The starting design was a 64-residue minibinder of three helices, set against a cupin type-2 domain-containing protein from Rhodospirillales. All structures and binding outcomes described here were computed, not measured.

Target sequence: MHVFDLEKEQEFNAEKHVEKILKTVGGGDVTVACWEPGQKSPNHCHPDATEIYFCFEGGGIMKTNDSQVDIIPGSFVVHPPGEVHEYTNGRERTMLFRVRYGKDMASQHV

Starting design: GEDEEEDALIRELVANASPSNREDLREIAEVMLEALAAMDPDDPVVARAYRIFSRILELAEESQ

Predicted complex (target, then binder):
Amino acid sequence: MHVFDLEKEQEFNAEKHVEKILKTVGGGDVTVACWEPGQKSPNHCHPDATEIYFCFEGGGIMKTNDSQVDIIPGSFVVHPPGEVHEYTNGRERTMLFRVRYGKDMASQHV
Amino acid sequence: GEDEEEDALIRELVANASPSNREDLREIAEVMLEALAAMDPDDPVVARAYRIFSRILELAEESQ
Repeated sequence: MHVFDLEKEQEFNAEKHVEKILKTVGGGDVTVACWEPGQKSPNHCHPDATEIYFCFEGGGIMKTNDSQVDIIPGSFVVHPPGEVHEYTNGRERTMLFRVRYGKDMASQHV
Repeated sequence: GEDEEEDALIRELVANASPSNREDLREIAEVMLEALAAMDPDDPVVARAYRIFSRILELAEESQ
């Protein structure tokens, strides 16, 4: 049995959000992503992978080409292969659990 | 409702996964559940994560 202490795994950086891989699974990963207020990930997709987010703390705005949702603690989001998305963190520190799995983890920036 | 839409999303996620991707989902769900074991079970966010990833694990195991 492995026990992760998410508070100990959190890592923040003033220059950009931090992604910390907790474990690789097949060709994908389980990752803790941590955001200072206002930090933003690039608009991107994974043509051959599914990406899942779960928000434990904080929140912000997740955009796709067709929609925009508020992320709050408890939000559960699935991006199927090829779905372009962009996350902009809000006014609080945010911890997202991110999962990726599929044929190929490569990203495309849009 | 929202619970029904969430469960439908989870079922679709697992159903659309290839056999190897279902095994990946099973391992991913186990990692999440192990992380949640160290967190406050009375926190409703933790409880929600536990419910979602327990459901993913259940469905991934049924597909074997």

The binder lay across a largely hydrophobic face of the target's strands. Its first helix reached target Phe76, Val78 and Ile52, its second ran from Tyr101 and Val25 to Phe4 and Leu6, and its third covered Phe54 and Phe56. Each step below altered the parent, meaning the best design so far, and was compared with it. Substituted positions always belong to the binder, and the residues they touch to the target.

## Step 1: N21T+I28F

Asn21 touched target Tyr101, while Ile28 sat among Val25, Val30, Val99 and Tyr101. The pair left predicted binding essentially unchanged, and the parent stayed. Thr21 still met Tyr101, and Phe28 kept the isoleucine's partners while adding Gly28 and Asp29. The site seemed to have room for a ring without rewarding it.

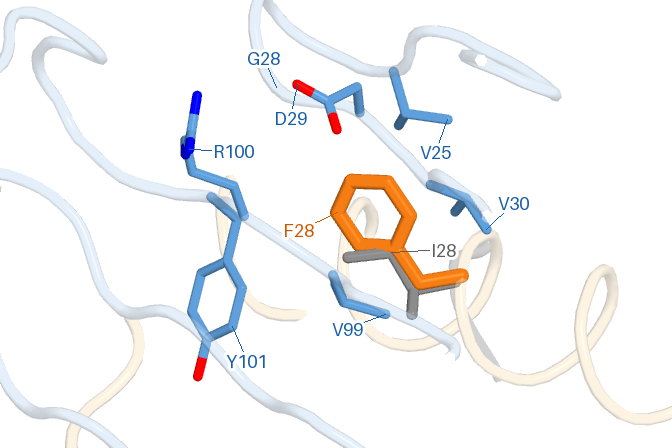
I28F, with the old side chain in gray, the new one in orange and target residues, including Val25, Val30, Val99 and Tyr101, in blue. The close-ups each come from a single predicted structure, whose polar contacts are dashed; only those that persist from model to model count as bonds in the text.

## Step 2: I10V+R48Y

Ile10 rested against target Phe76, and Arg48 lay along Phe54 and Gly74, hydrogen bonding to the Gly74 backbone. A large predicted loss followed, so both substitutions were dropped. The shorter Val10 hardly reached Phe76, Tyr48 kept its neighbors but lacked the hydrogen bond, and binder Ile52 lost Phe54. Both the reduced packing and the missing polar anchor may have contributed.

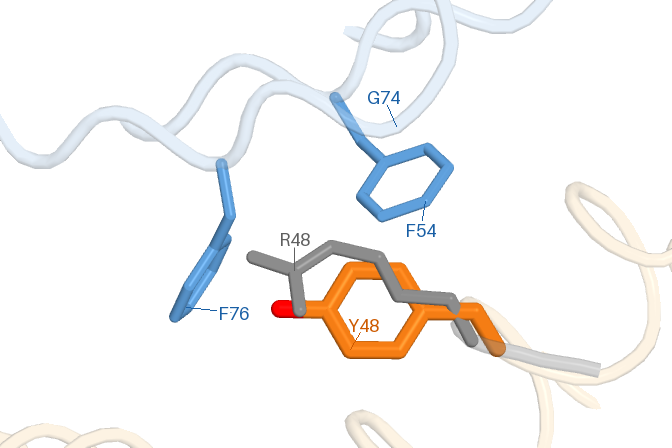
R48Y beside target Phe54, Gly74 and Phe76.

## Step 3: L9N+L25K+E27I+A49V

Leu9 contacted target Phe76 and Val78, Leu25 met Tyr101, Glu27 met Val25, and Ala49 faced Phe54 and Phe56. The combination was predicted to diminish binding sharply and was discarded. No reliable placement of the binder emerged, so its contacts could not be read. Polar replacements for the leucines, or crowding by the branched Val49, were possible causes.

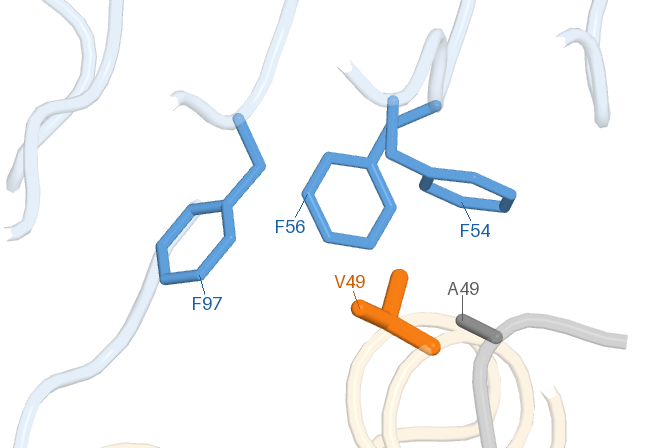
A49V near target Phe54, Phe56 and Phe97.

## Step 4: L25V+E27K+E34D+I56T

Leu25, Glu27 and Glu34 touched target Tyr101, Val25 and His2, respectively, and Ile56 only grazed Phe76. This variant was predicted to bind far more weakly, leaving the parent in place. Positions 25 and 27 kept their partners, and Asp34 added Met1 and a hydrogen bond to the His2 backbone. Thr56 made no lasting contact, and binder Met32 shifted from Phe56 to Val99. These changes did little to explain so large a loss.

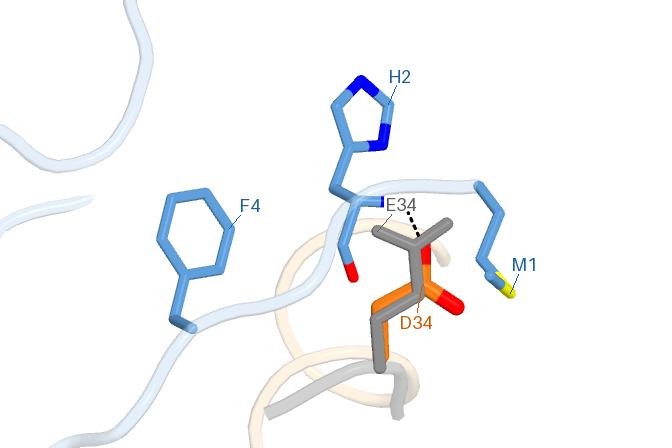
E34D next to target Met1, His2 and Phe4.

## Step 5: M32I+F53L

Met32 reached target Phe56 and Phe97, while Phe53 brushed Phe54 and Phe76. The change was computed to be strongly unfavorable and was not kept. Ile32 traded Phe56 for Val30, and Leu53 lost steady contact. Binder Ile28 lost Tyr101 and Val31 lost Val30, although Glu34 gained a hydrogen bond to the His2 backbone. A branched side chain may have fitted less well than flexible methionine, or removing the ring may have disturbed the binder's core.

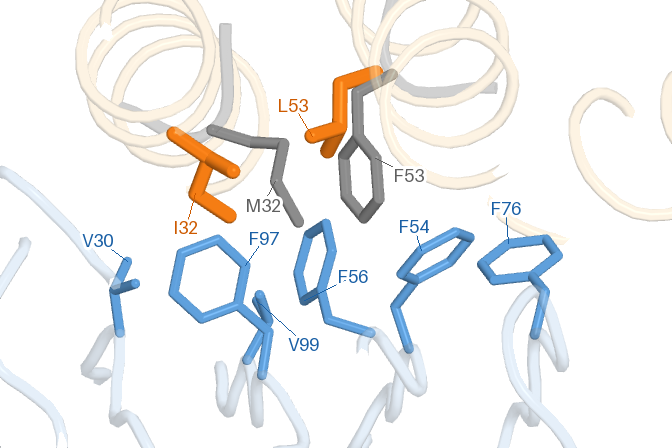
M32I+F53L among target Val30, Phe54, Phe56, Phe76 and Phe97.

## Step 6: I10V+L25E+E27S+A38V

Ile10, Leu25 and Glu27 lay against target Phe76, Tyr101 and Val25, respectively, and Ala38 just skimmed Phe4. The result was a predicted loss, and the parent was retained. Glu25 hydrogen bonded to Tyr101, binder Asp24 also reached that ring, and Val38 found Val3. However, Val10 and Ser27 scarcely touched their partners. The new contacts apparently could not offset the lost nonpolar packing.

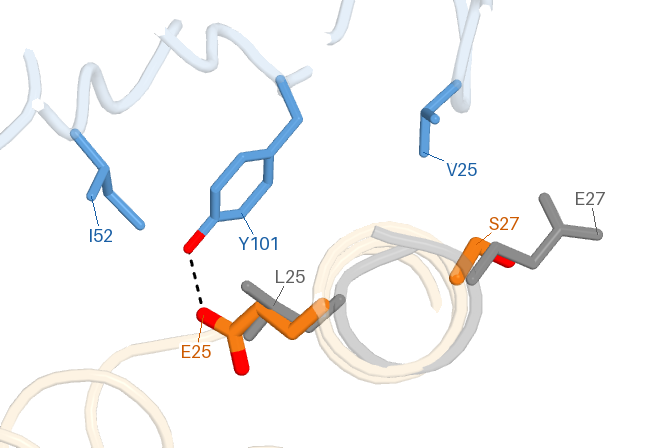
L25E+E27S with target Val25, Ile52 and Tyr101.

## Step 7: A35I+L36F

Ala35 faced target Phe4 and Leu6, and its neighbor Leu36 touched Phe56. Together the substitutions were predicted to boost binding, and this design became the parent. Ile35 contacted Phe4 and Phe97, while Phe36 lay among Phe54, Phe56 and Phe97. Nearby, binder Met32 moved from Phe56 to Val99, Arg48 lost Phe54, and Ala49 lost Phe56. The larger hydrophobic side chains probably filled this aromatic patch more completely, though their separate shares were unknown.

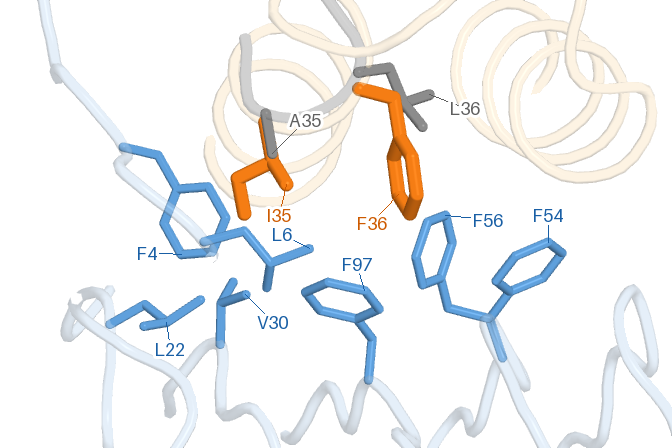
A35I+L36F against target Phe4, Leu6, Phe54, Phe56 and Phe97.

## Step 8: L9R+E27D

Leu9 covered target Phe76 and Val78, and Glu27 leaned on Val25. The pair was computed to be about neutral and was not carried forward. Arg9 exchanged the leucine's packing for a hydrogen bond to the Phe76 backbone, while Asp27 had little contact with Val25. The bond may have made up for the lost packing.

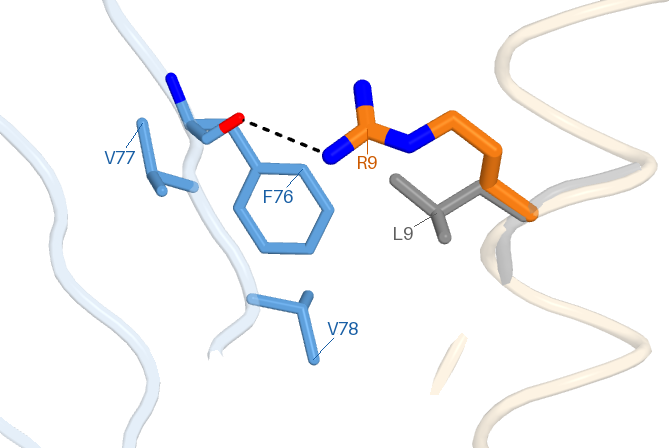
L9R beside target Phe76, Val77 and Val78.

## Step 9: I35V+V45S

Ile35 contacted target Phe4 and Phe97, and Val45 nestled among Phe54, Phe56 and Pro73. The variant was predicted to bind more weakly and was set aside. Val35 kept the same partners and binder Arg48 regained Phe54, but Ser45 retained only Phe56. Both replacements offered less nonpolar surface, which likely suited this hydrophobic face poorly.

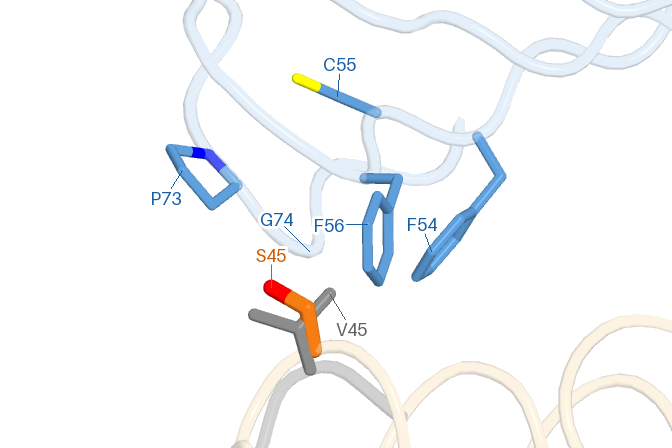
V45S near target Phe54, Phe56 and Pro73.

## Step 10: L9H+I10N

Leu9 and Ile10 shared target Phe76, with Leu9 also touching Val78. Replacing them was computed to be unfavorable, so the parent stood. His9 preserved the leucine's contacts, whereas Asn10 was almost clear of Phe76. As with valine earlier, position 10 had lost its hold on the ring, suggesting a need for a longer hydrophobic side chain.

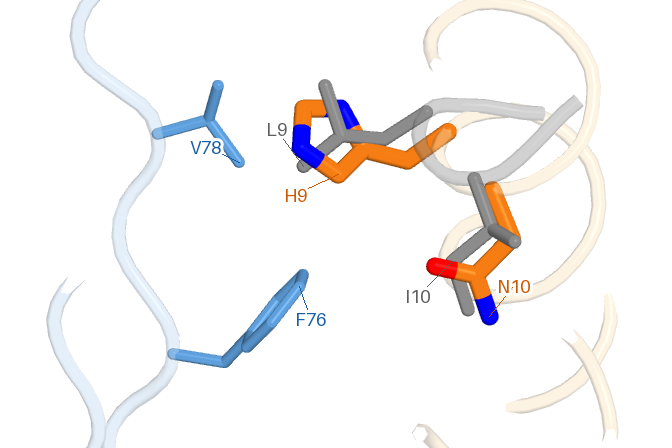
L9H+I10N facing target Phe76 and Val78.

## Step 11: N21Q+I35L+A49L+I52M

Asn21 met target Tyr101, Ile35 met Phe4 and Phe97, Ala49 faced Phe54, and Ile52 bridged Phe54 and Phe76. The set produced a large predicted loss and was discarded. Gln21 added Gly102, Leu35 added Leu6, and Leu49 stayed on Phe54, but Met52 left that ring. Elsewhere in the binder, Met32 and Glu34 gained contacts, while Ile10 lost Phe76, Val31 lost Val30, and Phe36 lost Phe56. Such scattered changes suggested a shifted fit, perhaps from extra bulk at position 49.

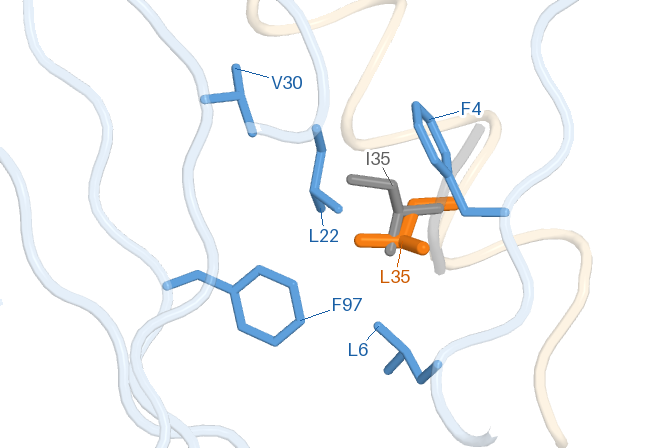
I35L among target Phe4, Leu6 and Phe97.

## Step 12: E27Y+E34P

Glu27 lay against target Val25, and Glu34 made only glancing contact with His2. These substitutions were predicted to diminish binding, and neither was kept. Tyr27 remained on Val25, and Pro34 touched Met1 and Val3. Binder Arg48 and Ala49 recovered earlier contacts, but Val31 lost Val30, Ile35 lost Phe97, and Phe36 lost Phe54. Proline cannot donate a backbone hydrogen bond and may have distorted the helix carrying these central residues.

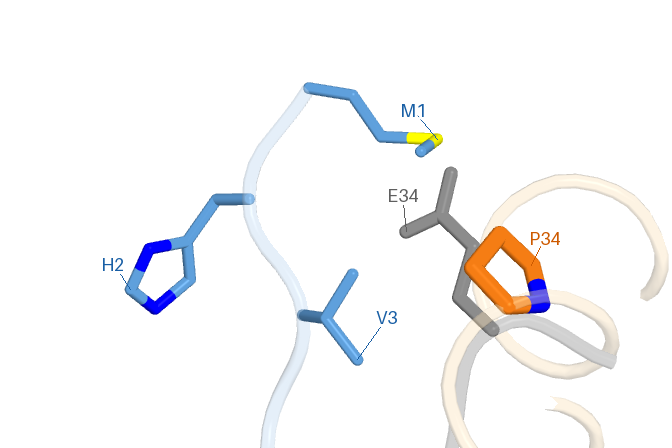
E34P beside target Met1, His2 and Val3.

## Step 13: E27D+M32L+I35L+A49S

Glu27 touched target Val25, Met32 reached Phe97 and Val99, Ile35 met Phe4 and Phe97, and Ala49 faced Phe54. Predicted binding fell steeply, and the parent remained. Leu35 kept its partners, but Leu32 turned to Val30 and Phe54, and Asp27 and Ser49 made only faint contacts. Binder Ile10, Val31 and Ile52 lost packing, while Val45 and Phe53 gained some. Since E27D had been part of a neutral pair, the likelier causes were the altered shapes at positions 32 and 35 or a hydroxyl facing aromatic rings at 49.

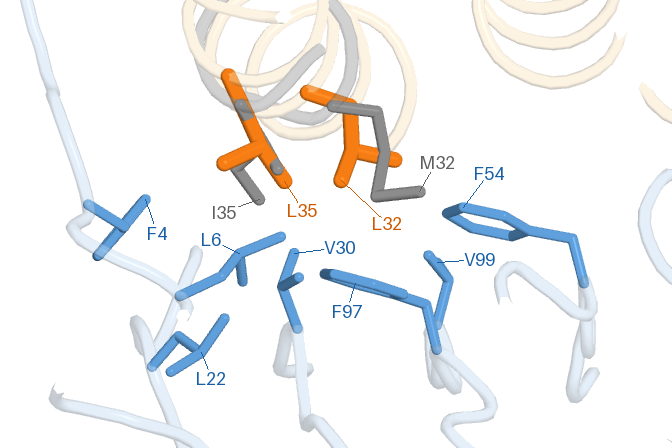
I35L+M32L with target Phe4, Val30, Phe54, Phe97 and Val99.

## Step 14: L25H+R48Y

Leu25 rested on target Tyr101, and Arg48 both touched Gly74 and hydrogen bonded to its backbone. The pair was computed to be highly unfavorable and was dropped. The binder's position was too uncertain for contacts to be assigned. Tyr48 had now appeared in a large predicted loss twice, consistent with a need for arginine's hydrogen bond, although His25 could also have been responsible here.

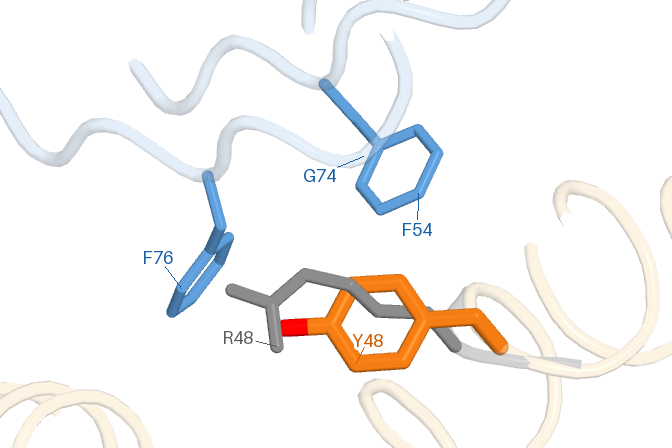
R48Y with target Phe54, Gly74 and Phe76.

## Step 15: I10L+D24T+M39E+A49G

Ile10 touched target Phe76, Asp24 touched Val25, Met39 lay against Leu6 and Phe56, and Ala49 faced Phe54. The outcome was a predicted gain, making this the new parent. Thr24 hydrogen bonded to the Gly27 backbone and contacted Tyr101. Leu10 and Glu39 kept their predecessors' partners, Gly49 scarcely met Phe54, and binder Leu9 lost Val78. The new hydrogen bond may have helped, and glycine may have eased a tight spot, but neither was tested alone.

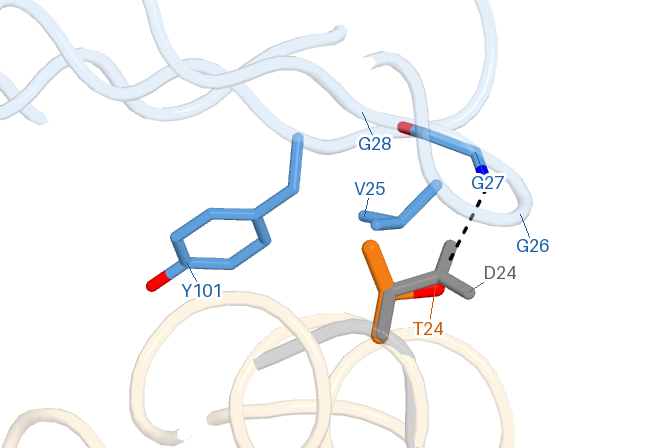
D24T near target Val25, Gly27 and Tyr101.

## Step 16: E34L+I35T

Glu34 now touched target Phe4, and Ile35 contacted Phe4, Leu6 and Phe97. With both replaced, the design was predicted to bind more weakly, so the parent was kept. Leu34 turned toward Met1 and Thr35 held only Leu6 and Phe97, leaving neither on Phe4. Binder Thr24 also lost Tyr101. Threonine is branched like isoleucine but smaller and polar, and probably filled the hydrophobic site less well.

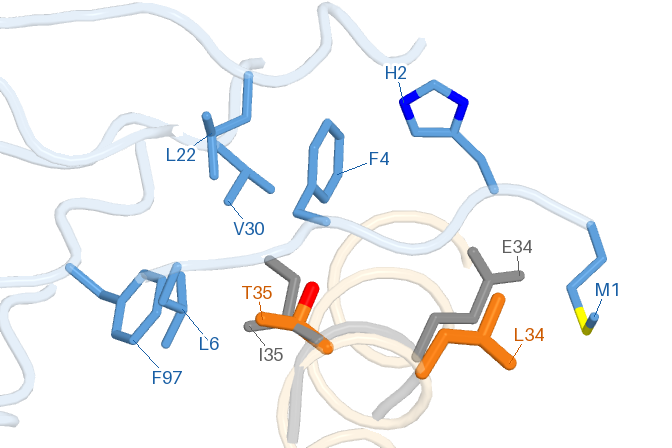
I35T+E34L with target Met1, Phe4, Leu6 and Phe97.

## Step 17: N21M+T24F

Asn21 touched target Tyr101, while Thr24 contacted that ring and hydrogen bonded to the Gly27 backbone. The substitutions were predicted to diminish binding greatly and were not adopted. Met21 extended to Gly102, and Phe24 lay on Gly26 and Gly27 without the hydrogen bond or the Tyr101 contact. This glycine-rich stretch exposes its backbone, which probably suited a small hydroxyl side chain better than a ring.

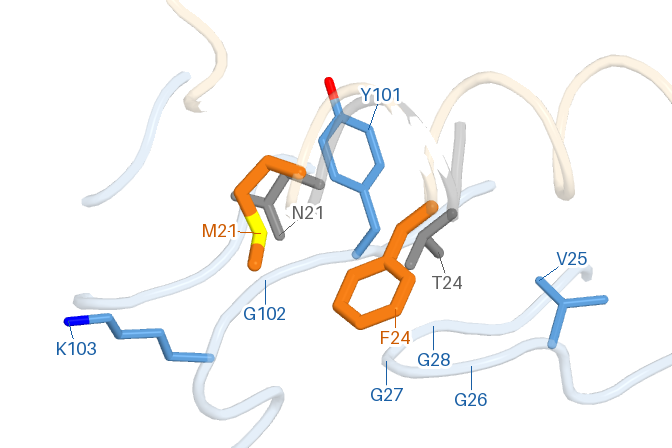
T24F+N21M near target Gly26, Gly27, Tyr101 and Gly102.

## The final design and what the target wants

The best design was that of step 15, carrying I10L+D24T+A35I+L36F+M39E+A49G. It was predicted to bind far more tightly than the starting design, with a confidently modelled interface.

Final design: GEDEEEDALLRELVANASPSNRETLREIAEVMLEIFAAEDPDDPVVARGYRIFSRILELAEESQ

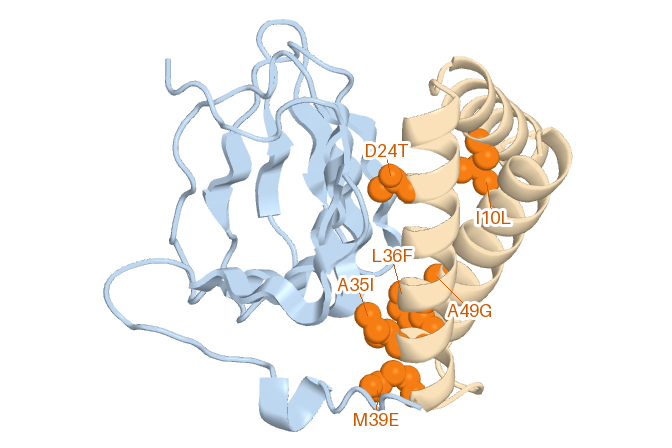
The final complex, with the target in pale blue, the binder in pale orange and side chains that differ from the start as orange spheres.

The predictions favored a well-filled hydrophobic center on the binder's second helix. Ile35 and Phe36 covered target Phe4, Leu6, Phe54, Phe56 and Phe97, while Met32, Val31 and Ile28 continued the packing toward Val30 and Val99. Around them, the favored side chains were also nonpolar: leucine or isoleucine at 10 against target Phe76, Leu25 against Tyr101, and Val45 and Ile52 against Phe54. Position 49 fared best as glycine or alanine. At the edges, the predictions favored hydrogen bonds to the target's backbone, from Thr24 to Gly27 and from Arg48 to Gly74, and they tolerated some variation at 9, 21, 27 and 28.

The predictions argued against valine, leucine or threonine at 35, branched replacements for Met32, anything larger than alanine at 49, short side chains at 10, serine at 45, aromatic rings at 24 or 48, and proline within the second helix. Because substitutions were always tested in groups, each of these preferences remained an inference.